# Side-chain variations in a minibinder against YdiZ

One isoleucine stood out at the binding site on YdiZ, an uncharacterized protein from Escherichia coli O157:H7. It lay on a strand, offering its side chain to the first helix of a 93-residue minibinder and its backbone to the second. Nothing was measured at the bench: the structures were predicted, and each effect was judged by computation.

Target: MASGDLVRYVITVMLHEDTLTEINELNNYLTRDGFLLTMTDDEGNIHELGTNTFGLISTQSEEEIRELVSGLTQSATGKDPEITITTWEEWNSNRK

Starting binder: SRATAREFIDLMKELQEKMVAKYRAKGGASPEEMRLLRRDALQSLNRLRRLARDAGFSSDETRDAIREFKEIVIELGALLGDDEFIRRIRRLQ

Predicted complex (target, then binder):
Amino acid sequence: MASGDLVRYVITVMLHEDTLTEINELNNYLTRDGFLLTMTDDEGNIHELGTNTFGLISTQSEEEIRELVSGLTQSATGKDPEITITTWEEWNSNRK
Amino acid sequence: SRATAREFIDLMKELQEKMVAKYRAKGGASPEEMRLLRRDALQSLNRLRRLARDAGFSSDETRDAIREFKEIVIELGALLGDDEFIRRIRRLQ
């Protein structure tokens, strides 16, 4: 991975049997820390990412992002999540 | 780093400008689109503020970057006729 390159990530946080309260707290903790609930494509279209799915534009590695999201999720919900991380480009191409 | 943060800020501004161009050409937005655009703008400002702080921008540099991004967001709000949103954005530090 080239150092210093910006990557548009999409992160899905899998919680077992999550409640509405847990979903709301997760959203609050992640968005407060700079994560996004939407992503804008190169044509200016805005895309809602869905439940427990977040965007992040960053130069951090996938490993660093996983640690960050795991910690925020534990703070928000008290649970250990399963975390899936992909690029925006891959995520968007697979939506259809 | 400061250079990486500036690159990120420029990308955010570019994407916001593309949104303005899209809705100018389209001539409006549905209520659902407006909801998403408002939420995205607020979250993006939050991200920009945090990024500038983490990269070591001065208070003046951060304020300037925020102002620049807000001006683009306000342009979108004006295009969409969302006066309440514009007032909310102007109040943000």

That isoleucine was I57. Binder helix 1 also reached target L6 and the stretch from T40 to N45, while helix 2 met target D33, L37, T38 and E48. Each trial was made on the best design so far, called the parent, and compared with it.

## Trial 1: Q43D

Binder Q43, on helix 2, lay against target L37 and hydrogen-bonded to its backbone. With aspartate there, predicted binding was essentially unchanged, and the parent stayed. D43 kept the hydrogen bond and leaned on target L36, suggesting that a shorter polar group could do much the same job.

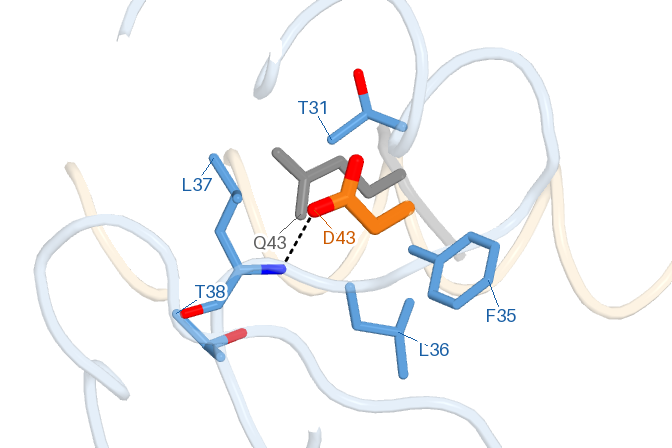
Q43D is shown with the old side chain in gray, the new one in orange, and target residues including T31, L36 and L37 in blue. The close-ups each come from a single predicted structure, whose polar contacts are dashed; the text follows the consensus of the predictions, so the two can differ.

## Trial 2: L15Y + K18L + K22T + R47T

On helix 1, L15 touched target T40, while K18 and K22 hydrogen-bonded to the target's D42 backbone and N45, respectively. On helix 2, R47 met target G34 and the I57 backbone. The variant was predicted to bind far more weakly and was dropped. It could not be placed reliably on the target. Losing long hydrogen-bond donors plausibly hurt, but no single mutation could be blamed.

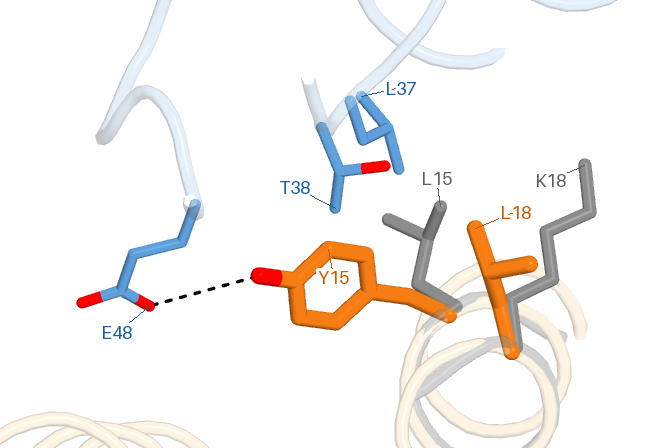
L15Y and K18L appear with target L37, T38 and E48, the old binder overlaid on the new pose.

## Trial 3: M12L + Q16M + M19A + D40H

Binder M12 and Q16, on helix 1, had no consistent target contact, whereas M19 rested on target T40 and G44. D40, on helix 2, hydrogen-bonded to target T38 and touched I46. Predicted binding was slightly reduced, so the parent was kept. Binder L12 and A19 only grazed the target, and M16 stayed clear. H40 hydrogen-bonded to target T38 and T40, perhaps offsetting some of the packing lost with alanine.

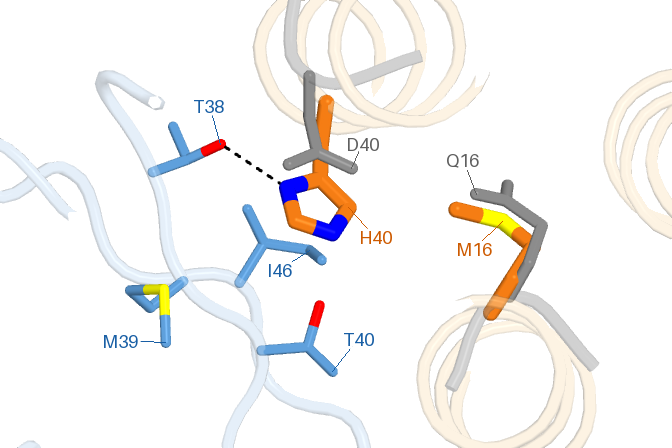
D40H and Q16M are drawn with target T38, M39, T40 and I46.

## Trial 4: R50Y

Binder R50, on helix 2, formed a salt bridge with D33 in a target helix. The tyrosine variant was predicted to bind more weakly and was set aside. Its pose was too uncertain to read, but a neutral ring cannot replace a positive charge beside aspartate, which probably explained the loss.

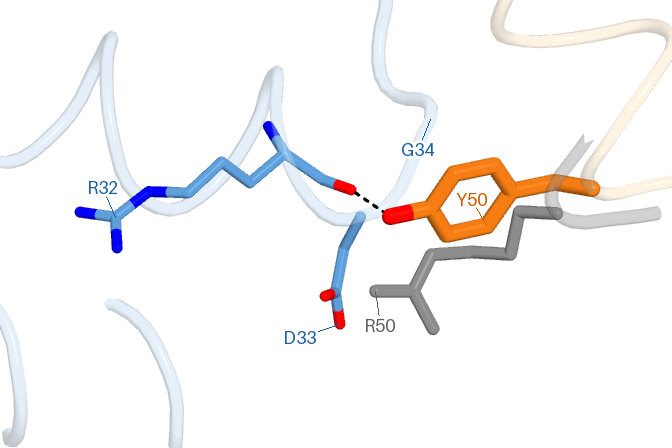
R50Y is shown with target R32, D33 and G34.

## Trial 5: D40S

The binder's D40 hydrogen-bonded to target T38 and lay against I46, both strand residues. Serine left predicted binding about the same and was not adopted. S40 retained the bond to T38 without touching I46, so this position seemed not to need a negative charge.

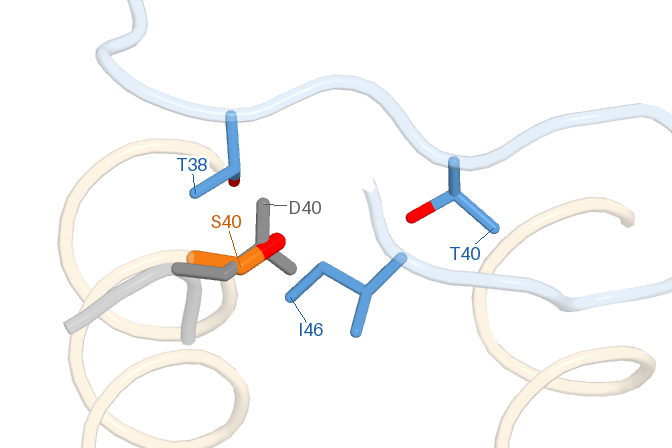
D40S appears beside target T38, T40 and I46.

## Trial 6: L11E + Q43L

L11, on helix 1, made a nonpolar contact with target I57, and binder Q43 bonded to the backbone of target L37. Predicted binding was greatly reduced, and the parent stood. No dependable pose emerged. Putting a charge against isoleucine or removing the backbone hydrogen bond might have contributed, though neither was tested alone.

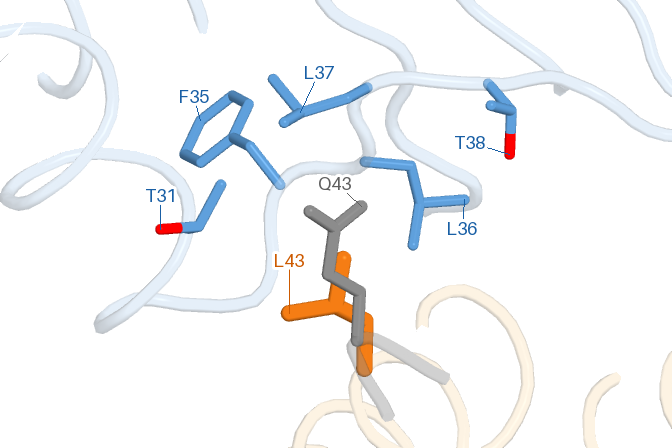
Q43L is drawn with target T31, F35, L36, L37 and T38.

## Trial 7: L15W + R47W

Binder L15 sat against target T40, while R47 lay on target G34 and hydrogen-bonded to the I57 backbone. The double tryptophan was predicted to bind much more weakly and was discarded. Its position on the target was uncertain. The rigid rings may have been too bulky, and, as in trial 2, the arginine's backbone contact may have been missed.

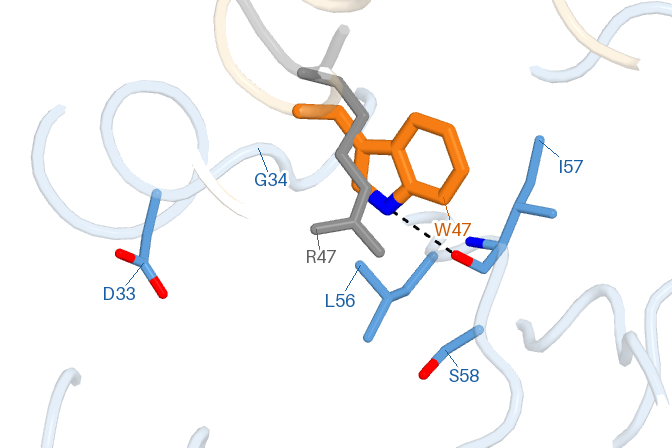
R47W is shown with target D33, G34 and L56 through S58.

## Trial 8: E32R + R39W + Q43F + N46W

Along helix 2, E32 sat near the like charge of target E48, R39 formed a salt bridge with E48, Q43 bonded to the target's L37 backbone, and N46 brushed target T31 and R32. Together the mutations reduced predicted binding, and none was kept. Binder R32 now paired with target E48, while W39, F43 and W46 rested on target L37, T31 and R32, respectively. The aromatic packing and new salt bridge apparently did not repay what was lost.

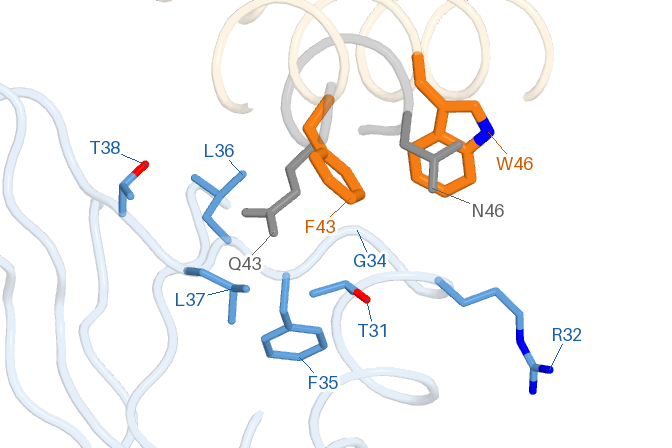
Q43F and N46W appear with target residues including T31, R32 and L37.

## Trial 9: T4Q + L11E + M19V + Q43L

On helix 1, T4 touched target T59, L11 touched I57, and M19 covered T40 and G44. Binder Q43 held the backbone of target L37. This combination was predicted to bind far more tightly and became the parent.

Q4 hydrogen-bonded to the target's G4 backbone, E11 formed a salt bridge with target R8, and V19 met target G44 and I46. L43 settled among target T31, L36 and L37, a largely nonpolar patch suited to leucine. Since L11E + Q43L had fared poorly in trial 6, T4Q, M19V or both presumably allowed that pair to be accommodated.

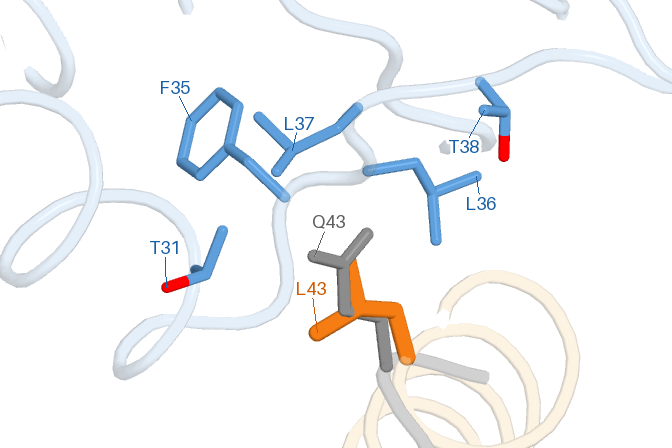
Q43L is shown among target T31, F35, L36, L37 and T38.

## Trial 10: E17R + L37A

Binder E17, on helix 1, had no lasting target contact, and binder L37, on helix 2, only skimmed target I46. Predicted binding improved, and both mutations were carried forward. Neither position changed its own contacts, so these did not explain the gain. Elsewhere, binder R35 paired with target E48, and binder L36 and D40 closed against target T38, possibly through a small shift of helix 2.

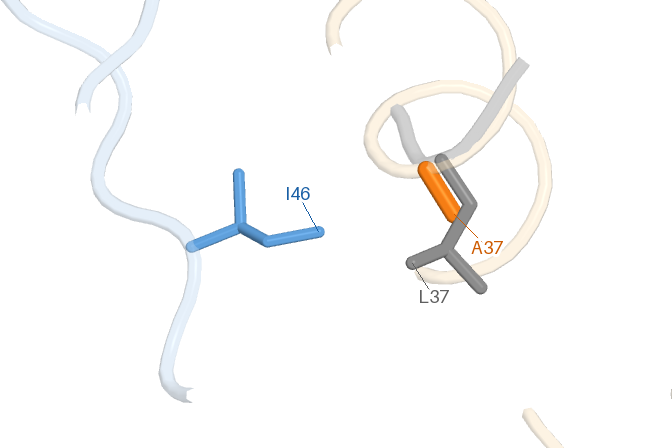
Binder L37A is drawn beside target I46.

## Trial 11: Q4H + K22Y

Toward opposite ends of helix 1, Q4 hydrogen-bonded to the target's G4 backbone and K22 to target N45. Predicted binding fell steeply, leaving the parent in place. No trustworthy pose was obtained. The rings may have been unable to reproduce the hydrogen bonds of the flexible side chains, but their effects could not be separated.

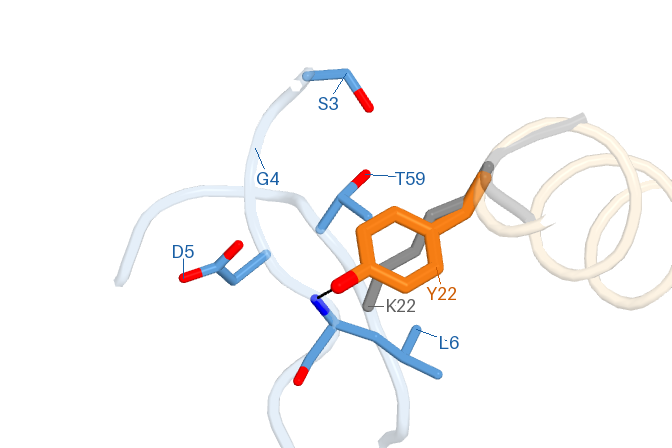
K22Y appears with target S3 through L6 and T59, the old binder superimposed on the new pose.

## Trial 12: M12L

Binder M12 made only glancing contact with target R8. The leucine variant was predicted to bind far more weakly and was rejected. L12 grazed target I57, binder F8 left I57 for S58 and T59, and binder Q4 and K18 lost their bonds to the target backbone. The branched side chain may have reseated helix 1. Context probably mattered, since trial 3 included M12L with only a slight loss.

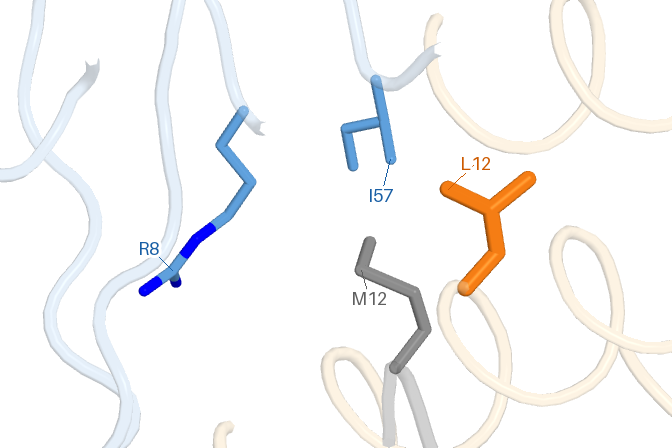
M12L is shown with target R8 and I57.

## Trial 13: N46T

In this parent, N46 on helix 2 hydrogen-bonded to the backbone of target T31. Threonine reduced predicted binding, so asparagine stayed. T46 had no persistent target contact, and binder R35 lost its salt bridge with target E48. Threonine was probably too short to reach the backbone.

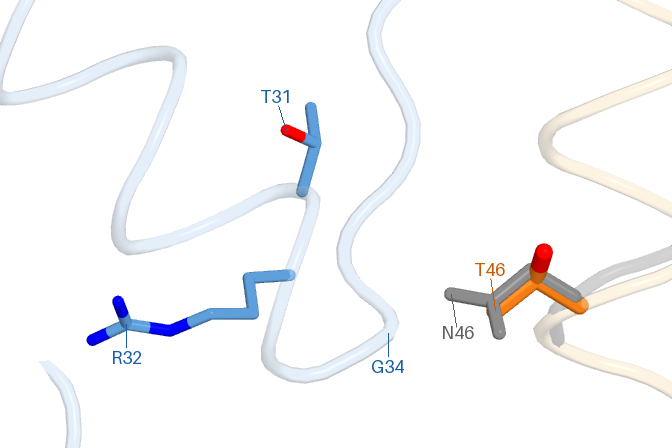
N46T is drawn with target T31, R32 and G34.

## Trial 14: F8A

The ring of F8, on helix 1, lay against target L6, R8 and I57. With alanine, predicted binding was greatly improved, and this variant became the parent. A8 only brushed L6 and I57, but binder E7 and E11 now met target L6, and Q4 reached target T59. Binder Q4 and K18 gave up their backbone hydrogen bonds. Despite its contacts, the ring may have kept the helix from a better fit.

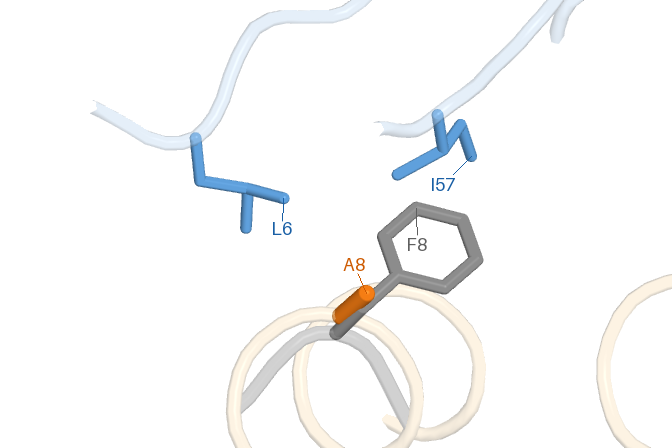
F8A appears with target L6 and I57, the old binder overlaid on the new pose.

## Trial 15: R47V

Binder R47 stretched across target G34 and L56 and hydrogen-bonded to the I57 backbone. A large reduction in predicted binding followed, and arginine was retained. V47 touched target G34 and L36, but its side chain could offer no hydrogen bond. This single mutation pointed to a need for arginine's reach and polar tip, consistent with trials 2 and 7.

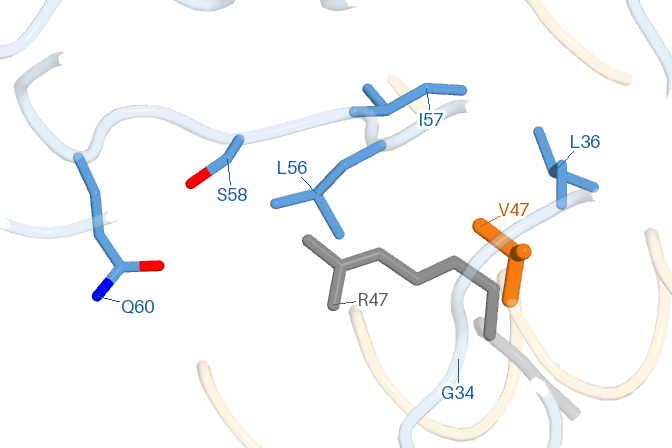
R47V is shown with target residues including G34, L36, L56 and I57.

## Trial 16: R39L

R39, on helix 2, rested on target L37 and formed a salt bridge with E48. Predicted binding hardly moved with leucine, and the parent remained. L39 kept the contact with target L37. The salt bridge thus seemed dispensable, perhaps because binder R35 also paired with E48.

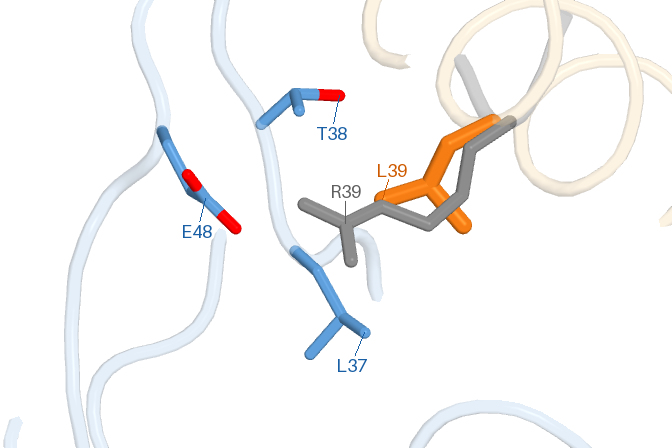
R39L is drawn beside target L37, T38 and E48.

## Trial 17: Q4N

Binder Q4 lay against target loop residues S3 and T59. The shorter amide was predicted to bind about as tightly and was not taken forward. N4 still touched T59 and hydrogen-bonded to the target's A2 backbone, while binder E11 regained a salt bridge with target R8. This end of the helix apparently had comparable ways to sit.

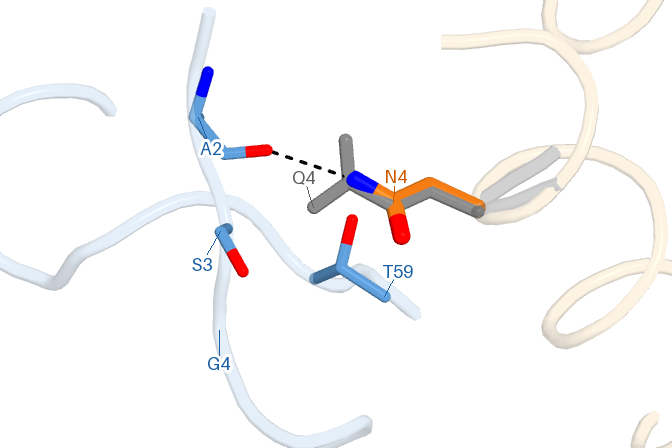
Q4N appears with target A2, S3, G4 and T59.

## The resulting design

The best design came from trial 14 and carried T4Q + F8A + L11E + E17R + M19V + L37A + Q43L. It was predicted to bind far more tightly than the start, with a confidently modelled interface.

Final binder: SRAQAREAIDEMKELQRKVVAKYRAKGGASPEEMRLARRDALLSLNRLRRLARDAGFSSDETRDAIREFKEIVIELGALLGDDEFIRRIRRLQ

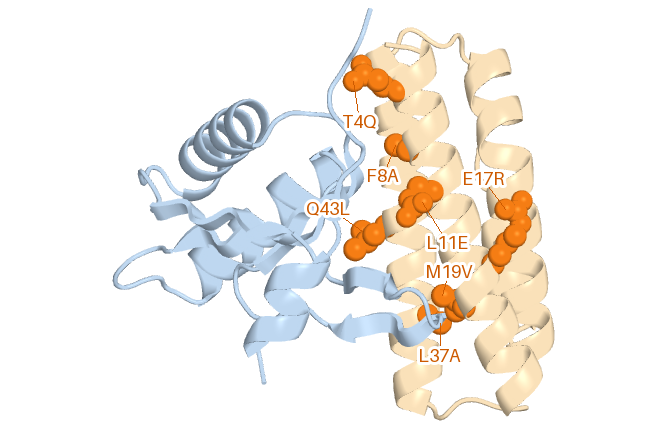
The whole final complex shows the target in pale blue and the binder in pale orange, with side chains that differ from the start as orange spheres.

## What YdiZ wanted from a binder

On helix 2, the predictions favored polar side chains with enough reach: R47 to the target's I57 backbone, N46 to its T31 and R32 backbone, and R50 to its D33. Valine, threonine and tyrosine, respectively, each reduced predicted binding. Binder L43 fitted the patch at target T31, L36 and L37, though it was favored only in combination. Binder position 40 accepted aspartate or serine for bonding to target T38, and position 39 accepted arginine or leucine against target L37.

On helix 1, the predictions favored a small side chain at position 8 and methionine at position 12, both beside target I57. Binder Q4, E11 and V19 were supported as a set with L43, and asparagine also served at position 4. Binder L15, K18 and K22 met target T40, D42 and N45, and replacing them went poorly, although always alongside other mutations. The predictions argued against shortening the backbone-binding side chains at binder positions 46 and 47, adding several aromatic rings at once, and assuming that a lightly touching residue was free to change.